Q: The target is a nuclear transport factor 2 family protein from Actinomycetota: MTRVRAESSGGAMDPQKVLALCREHAGAEAEYDVERVLATLVAQPRFEFFPLRKHITGRASIEKFYREQYPKFGPTVAGYEVIGEWTNEIAALQEYTIDVTEADGSTTRYYVISMMPGDDETGLLTGERLYCDEGFVRALLGPLFDLLQPIV

The starting binder is a nanobody, numbered sequentially along its chain: QVQLVETGGGLVQAGGSLRLSCAASGSTSRIALNGWFRQAPGKEREFVATIIKSSGSTYYADSVKGRFTISRDNGKNMVYLQMHSLKPEDTAIYYCAANVVDYSDGLEFKSYWGQGTQVTVSS

All structures and outcomes here are computed, with no experimental measurement behind them.

Would you expect N99D to destabilise the complex?

A: Yes, severe destabilisation is predicted. Asn99, in the binder's CDR3, packs against the target's Tyr32 and hydrogen-bonds to it. With aspartate, no reliable binding pose emerges. The side chains are similar in size, so burying a charge is the likely problem.

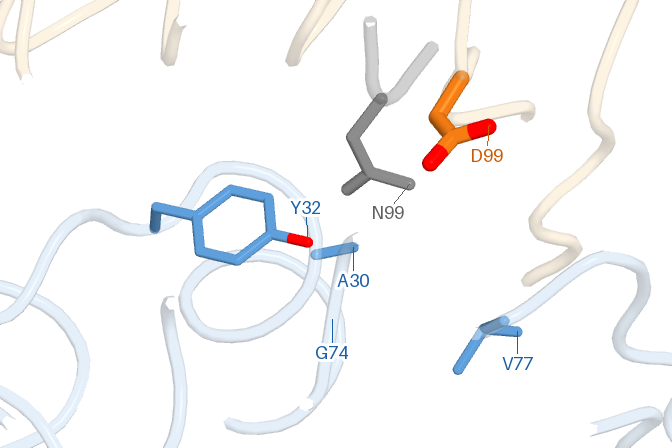
N99D near the target's Ala30, Tyr32 and Gly74, with the old side chain gray, the new one orange and target residues blue. Only one of the repeated predictions is pictured each time, with dashes for its possible hydrogen bonds; the text goes by what most predictions agree on, which may be fewer bonds.

Q: How would F109E change engagement with the target?

A: It is predicted to weaken it. Phe109 in CDR3 lies against the target's Ala30, Val77 and Tyr80. Glutamate keeps the backbone hydrogen bond to Tyr80 but loses Ala30, and its charge probably suits this hydrophobic patch poorly.

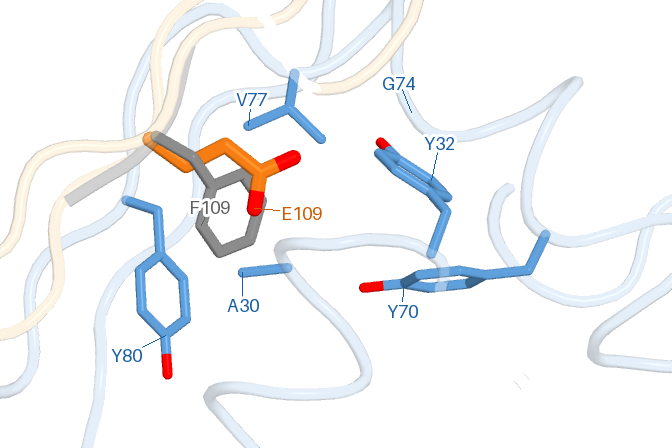
F109E with the target's Ala30, Val77 and Tyr80.

Q: Could Y59K boost affinity?

A: No, predicted binding falls sharply. Tyr59 in CDR2 rests on the target's helical Arg67, Glu68 and Pro71 and hydrogen-bonds to the Arg67 backbone. The lysine variant has no dependable pose, perhaps because a flexible chain cannot replace the ring's broad surface.

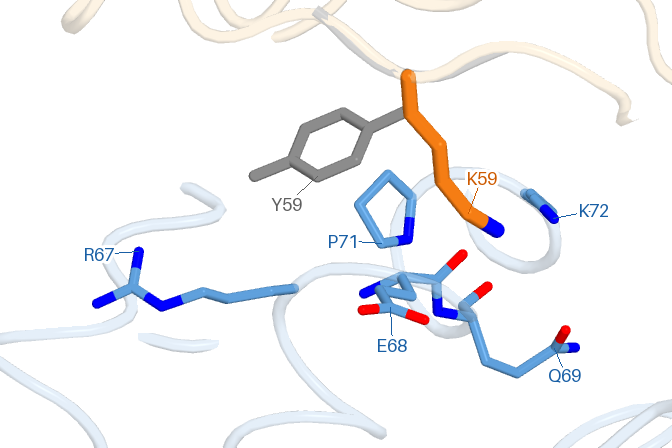
Y59K laid onto the earlier pose, beside the target's Arg67, Glu68 and Pro71.

Q: Where does R30N+N99F land relative to the template, our best design so far?

A: Far below it in predicted binding, with no convincing pose. The binder's Arg30, in CDR1, has no stable contact to lose. Phenylalanine may be too bulky for Asn99's place beside the target's Tyr32, but this step cannot separate the changes.

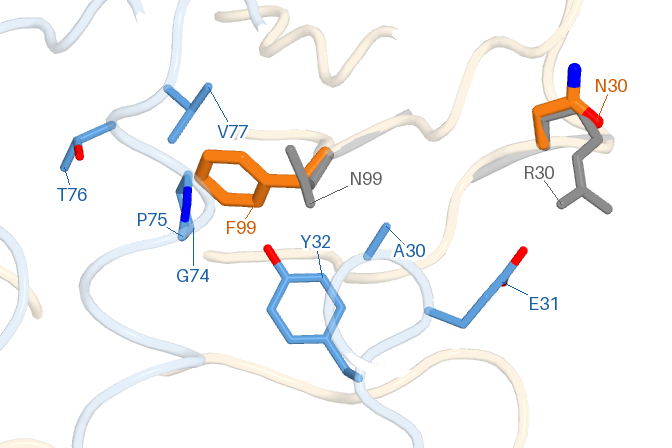
R30N+N99F laid onto the earlier pose, near the target's Glu31, Tyr32 and Pro75.

Q: What does R30Q+L107I do to binding?

A: It greatly weakens predicted binding. Binder position 30 still makes no lasting contact. Leu107 in CDR3 bridges the target's Ala26, Ala30 and Tyr80, whereas isoleucine reaches only Ala26. The binder's Phe109 also loses the target's Ala30.

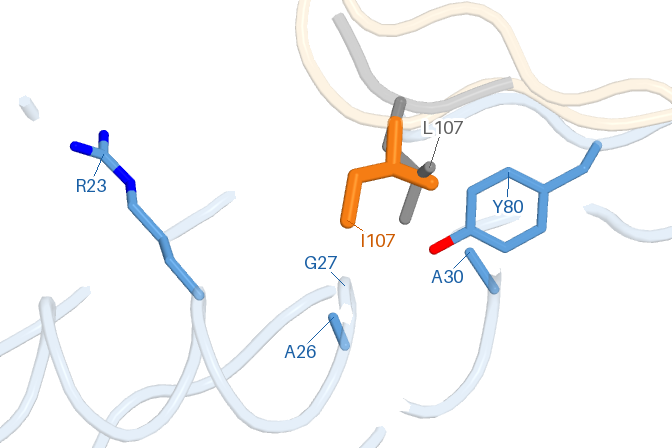
L107I with the target's Ala26, Ala30 and Tyr80.

Q: Is the binder worse after L107E?

A: Yes, it is expected to bind much worse. Glutamate hydrogen-bonds to the target's Tyr80 and Gln94, but leaves Ala26 and Ala30 and approaches the like-charged Glu85. The backbone bond from the binder's Phe109 to the target's Tyr80 also goes. The new polar bonds apparently cannot repay these costs.

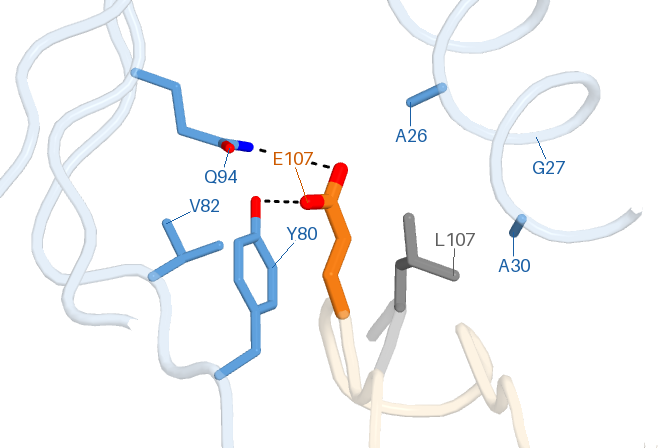
L107E with the target's Ala30, Tyr80 and Gln94.

Q: Would you expect Y103D to destabilise the complex?

A: Yes, markedly, in the prediction. Tyr103 in CDR3 packs on the target's Glu31 and hydrogen-bonds to it. Aspartate, shorter and charged like Glu31, holds no contact. The binder's Leu107 also leaves its usual patch for the target's Val82, suggesting that the loop shifts.

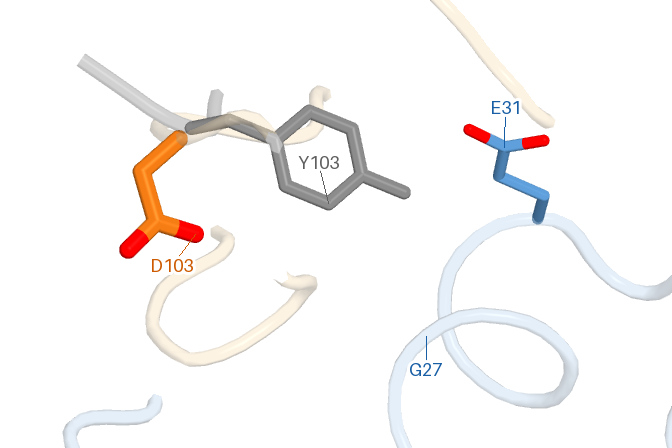
Y103D with the target's Gly27 and Glu31.

Q: How would L107I alone change engagement?

A: Predicted engagement weakens. Isoleucine again keeps only the target's Ala26, and the binder's Phe109 loses its backbone bond to the target's Tyr80. Branching next to the backbone probably fits poorly here. The drop is smaller than with R30Q included, a difference the contacts do not clearly explain.

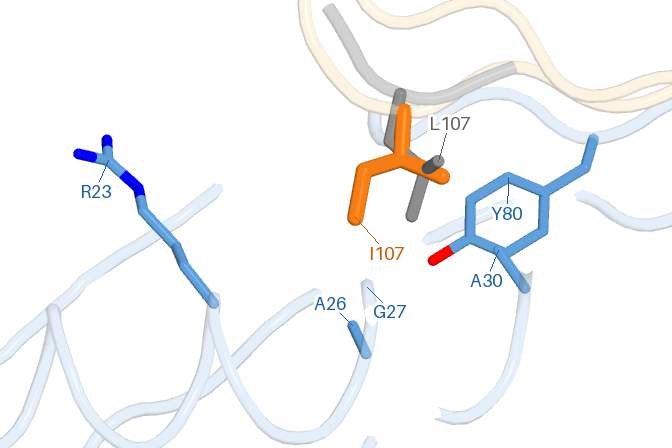
L107I beside the target's Ala26, Gly27, Ala30 and Tyr80.

Q: Could Y59S+S111D boost affinity?

A: No, a large loss is predicted, and the pose becomes unreliable. Serine removes the binder's ring from the target's Arg67, Glu68 and Pro71. Ser111 in CDR3 hydrogen-bonds to the backbone oxygens of the target's Gly74 and Pro75, which aspartate's side chain normally cannot do. Either change could be responsible.

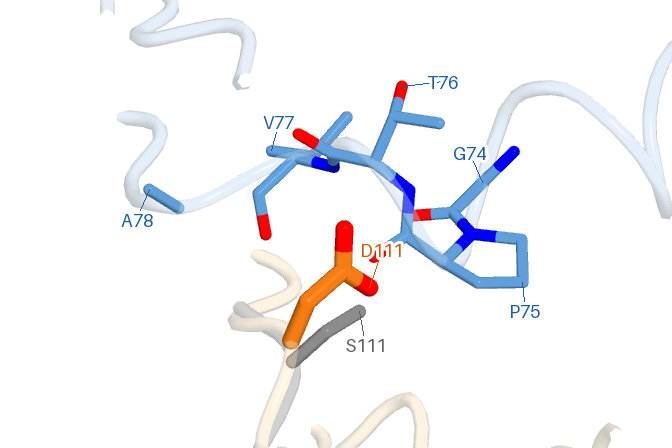
S111D laid onto the earlier pose, near the target's Gly74, Pro75 and Val77.

Q: Where does Y103V land relative to the template?

A: Far below it in predicted binding. Valine loses the target's Glu31, and the backbone bond between the binder's Phe109 and the target's Tyr80 disappears. Since a neutral replacement fares badly too, tyrosine's reach and hydroxyl probably matter.

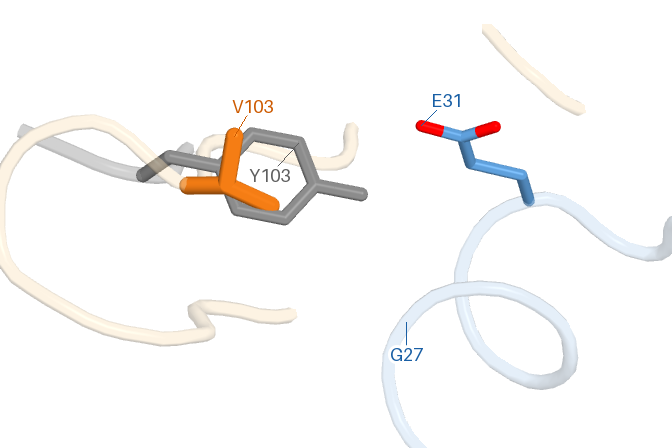
Y103V with the target's Gly27 and Glu31.

Q: What does A32S+L107F do to binding?

A: Nothing notable; predicted binding holds steady. Serine in CDR1 keeps alanine's packing on the target's Glu31 and Tyr32 and adds a hydrogen bond to the Ala30 backbone. Phenylalanine retains the target's Ala30 and Tyr80 but loses Ala26, and the binder's Phe109 loses its backbone bond. Gains and losses may cancel, and the template stays.

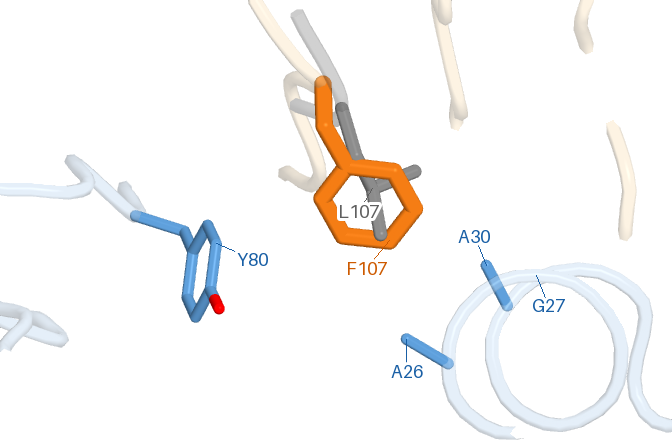
L107F with the target's Ala26, Ala30 and Tyr80.

Q: Is the binder worse after R30Y?

A: No, it is predicted to bind about the same. Tyrosine packs on the target's Glu31, where arginine has no consistent contact. This seemingly peripheral contact adds little, and the change is not kept.

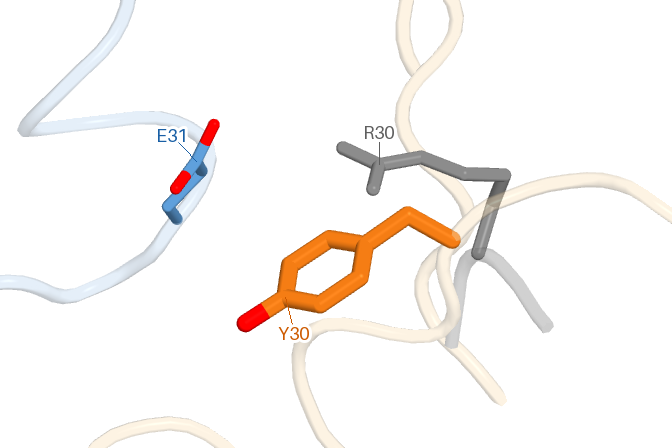
R30Y beside the target's Glu31.

Q: Would you expect L107V+E108Y to destabilise the complex?

A: Yes, it is predicted to be less stable. Valine, branched like isoleucine, reaches only the target's Ala26. The new CDR3 tyrosine packs on the target's Tyr80, which the binder's Glu108 only grazes, but the binder's Phe109 loses its backbone bond there. The extra ring apparently does not compensate.

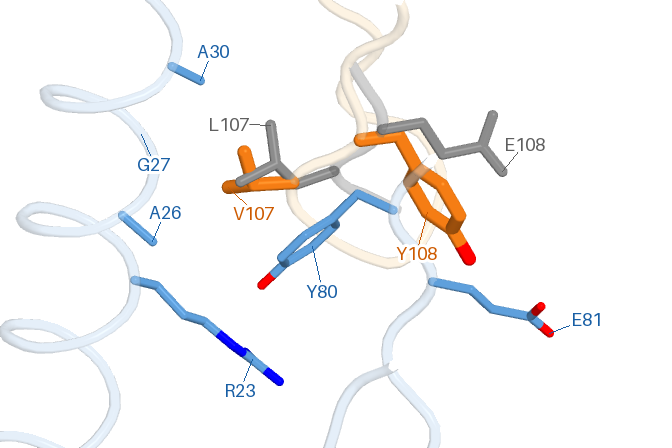
L107V+E108Y with the target's Ala26, Ala30 and Tyr80.

Q: How would I52T+K110R change engagement?

A: It strengthens predicted engagement, and this becomes the template. Threonine in CDR2 keeps isoleucine's packing on the target's Tyr32. The binder's nearby Ser54 now hydrogen-bonds to that residue's backbone and touches the target's Asp33, though the binder's Arg45 loses a backbone bond to the target's Ala103.

In CDR3, lysine's packing on the target's Ala78 gives way to arginine lightly brushing Val77 to Gly79. A closer CDR2 fit may explain the gain, but neither change is tested alone.

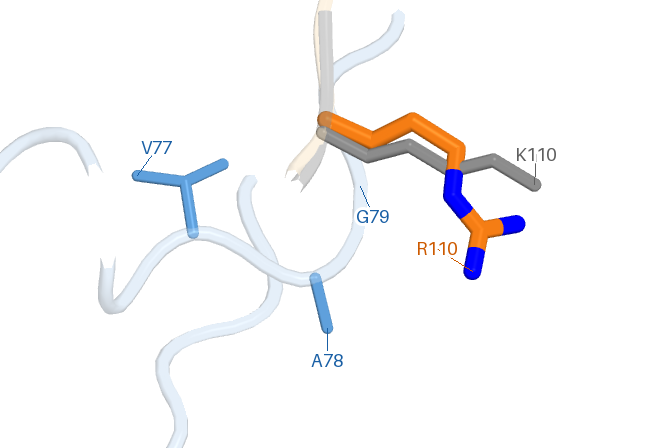
K110R along the target's Val77, Ala78 and Gly79.

Q: Could Y59K+Y103T boost the new template's affinity?

A: No, predicted binding drops steeply. The binder's Tyr59 now packs on the target's Glu68 and Lys72; lysine leaves them for a salt bridge with Asp33. Threonine loses the target's Glu31, and the binder's Ser54 loses its new contacts. One salt bridge seems a poor exchange for both tyrosines.

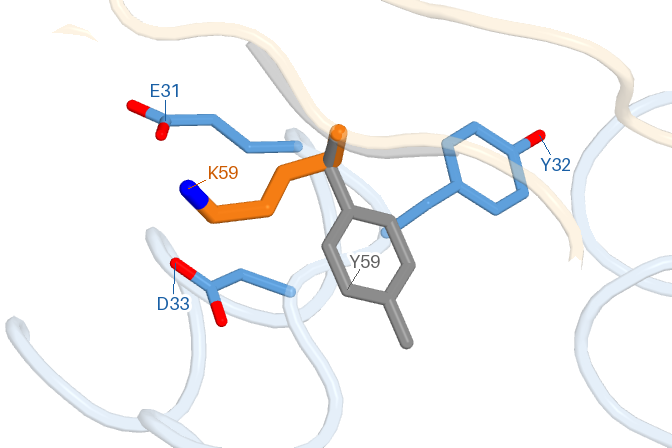
Y59K near the target's Glu31, Tyr32 and Asp33, with the old binder laid onto the new pose.

Q: Where does N99V land relative to the template?

A: Above it in predicted binding, so it is carried forward. Valine gives up asparagine's hydrogen bonds to the target's Tyr32 and Gly74 backbone, and packs against Tyr32, Gly74 and Pro75. A compact nonpolar group probably fills this space without the cost of burying polar atoms.

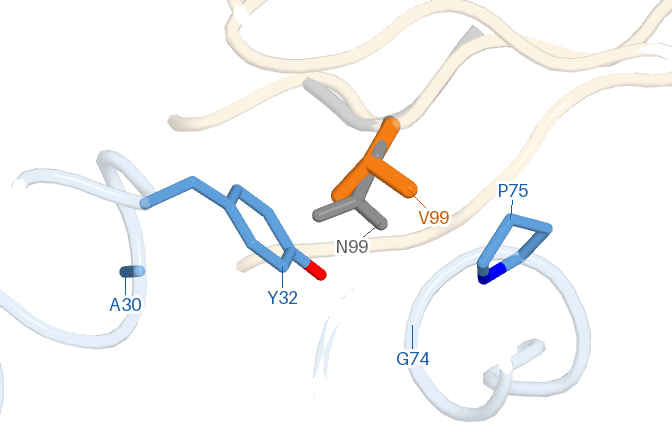
N99V among the target's Tyr32, Gly74 and Pro75.

Q: What does Y59D+L107Y do to binding?

A: It greatly weakens predicted binding. Aspartate trades the ring's packing for a salt bridge with the target's Lys72. The new tyrosine touches the target's Ala26 and hydrogen-bonds to Gln94, but loses Ala30 and Tyr80. Both exchange packing for polar contacts, and their separate costs are unknown.

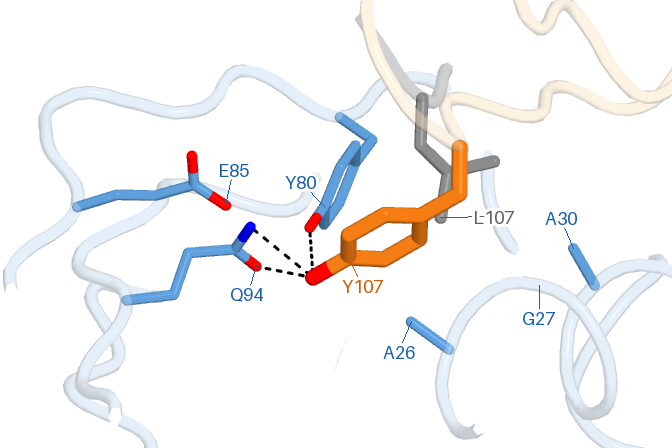
L107Y with the target's Ala26, Ala30, Tyr80 and Gln94.

Q: Is the binder worse after V99D+R110K?

A: Yes, it is expected to bind far worse. Aspartate hydrogen-bonds to the target's Tyr32 but loses valine's packing on Gly74. Lysine, like arginine, only skims the target's Val77 and Ala78. Given the earlier N99D result, buried charge is the likelier cause.

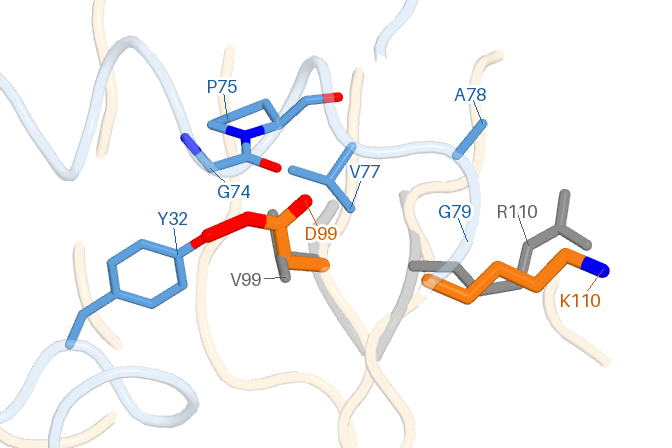
V99D+R110K with the target's Tyr32, Gly74, Pro75 and Ala78.

Q: Which design is best overall?

A: The one carrying I52T+N99V+K110R, with a confidently modelled interface and far better predicted binding than the start: QVQLVETGGGLVQAGGSLRLSCAASGSTSRIALNGWFRQAPGKEREFVATITKSSGSTYYADSVKGRFTISRDNGKNMVYLQMHSLKPEDTAIYYCAAVVVDYSDGLEFRSYWGQGTQVTVSS

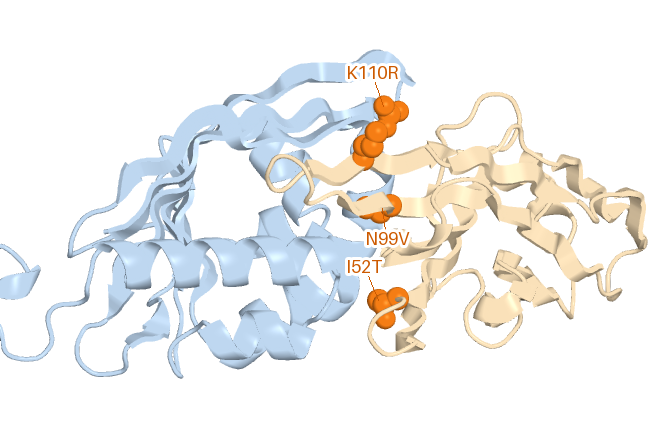
The final complex, with the target pale blue, the binder pale orange and side chains that differ from the start as orange spheres.

Q: What does this target want from a binder?

A: The predictions favor hydrophobic packing from CDR3. Binder position 99 does best with a compact, nonpolar valine against the target's Tyr32, Gly74 and Pro75. The binder's Leu107 and Phe109 cover the target's Ala30 and Tyr80, while the backbones of its Phe109 and Ser111 pair with the target's Tyr80 and Val77. Phenylalanine at 107 is tolerated, at least alongside A32S.

They also favor keeping the binder's Tyr103 on the target's Glu31 and its Tyr59 on the helix around the target's Glu68. Thr52 and Arg110 in the binder help as a pair.

Avoid acidic side chains at binder positions 99, 103, 107 and 109, and isoleucine or valine at 107. On this surface, trading good packing for a new hydrogen bond or salt bridge repeatedly goes with weaker predicted binding.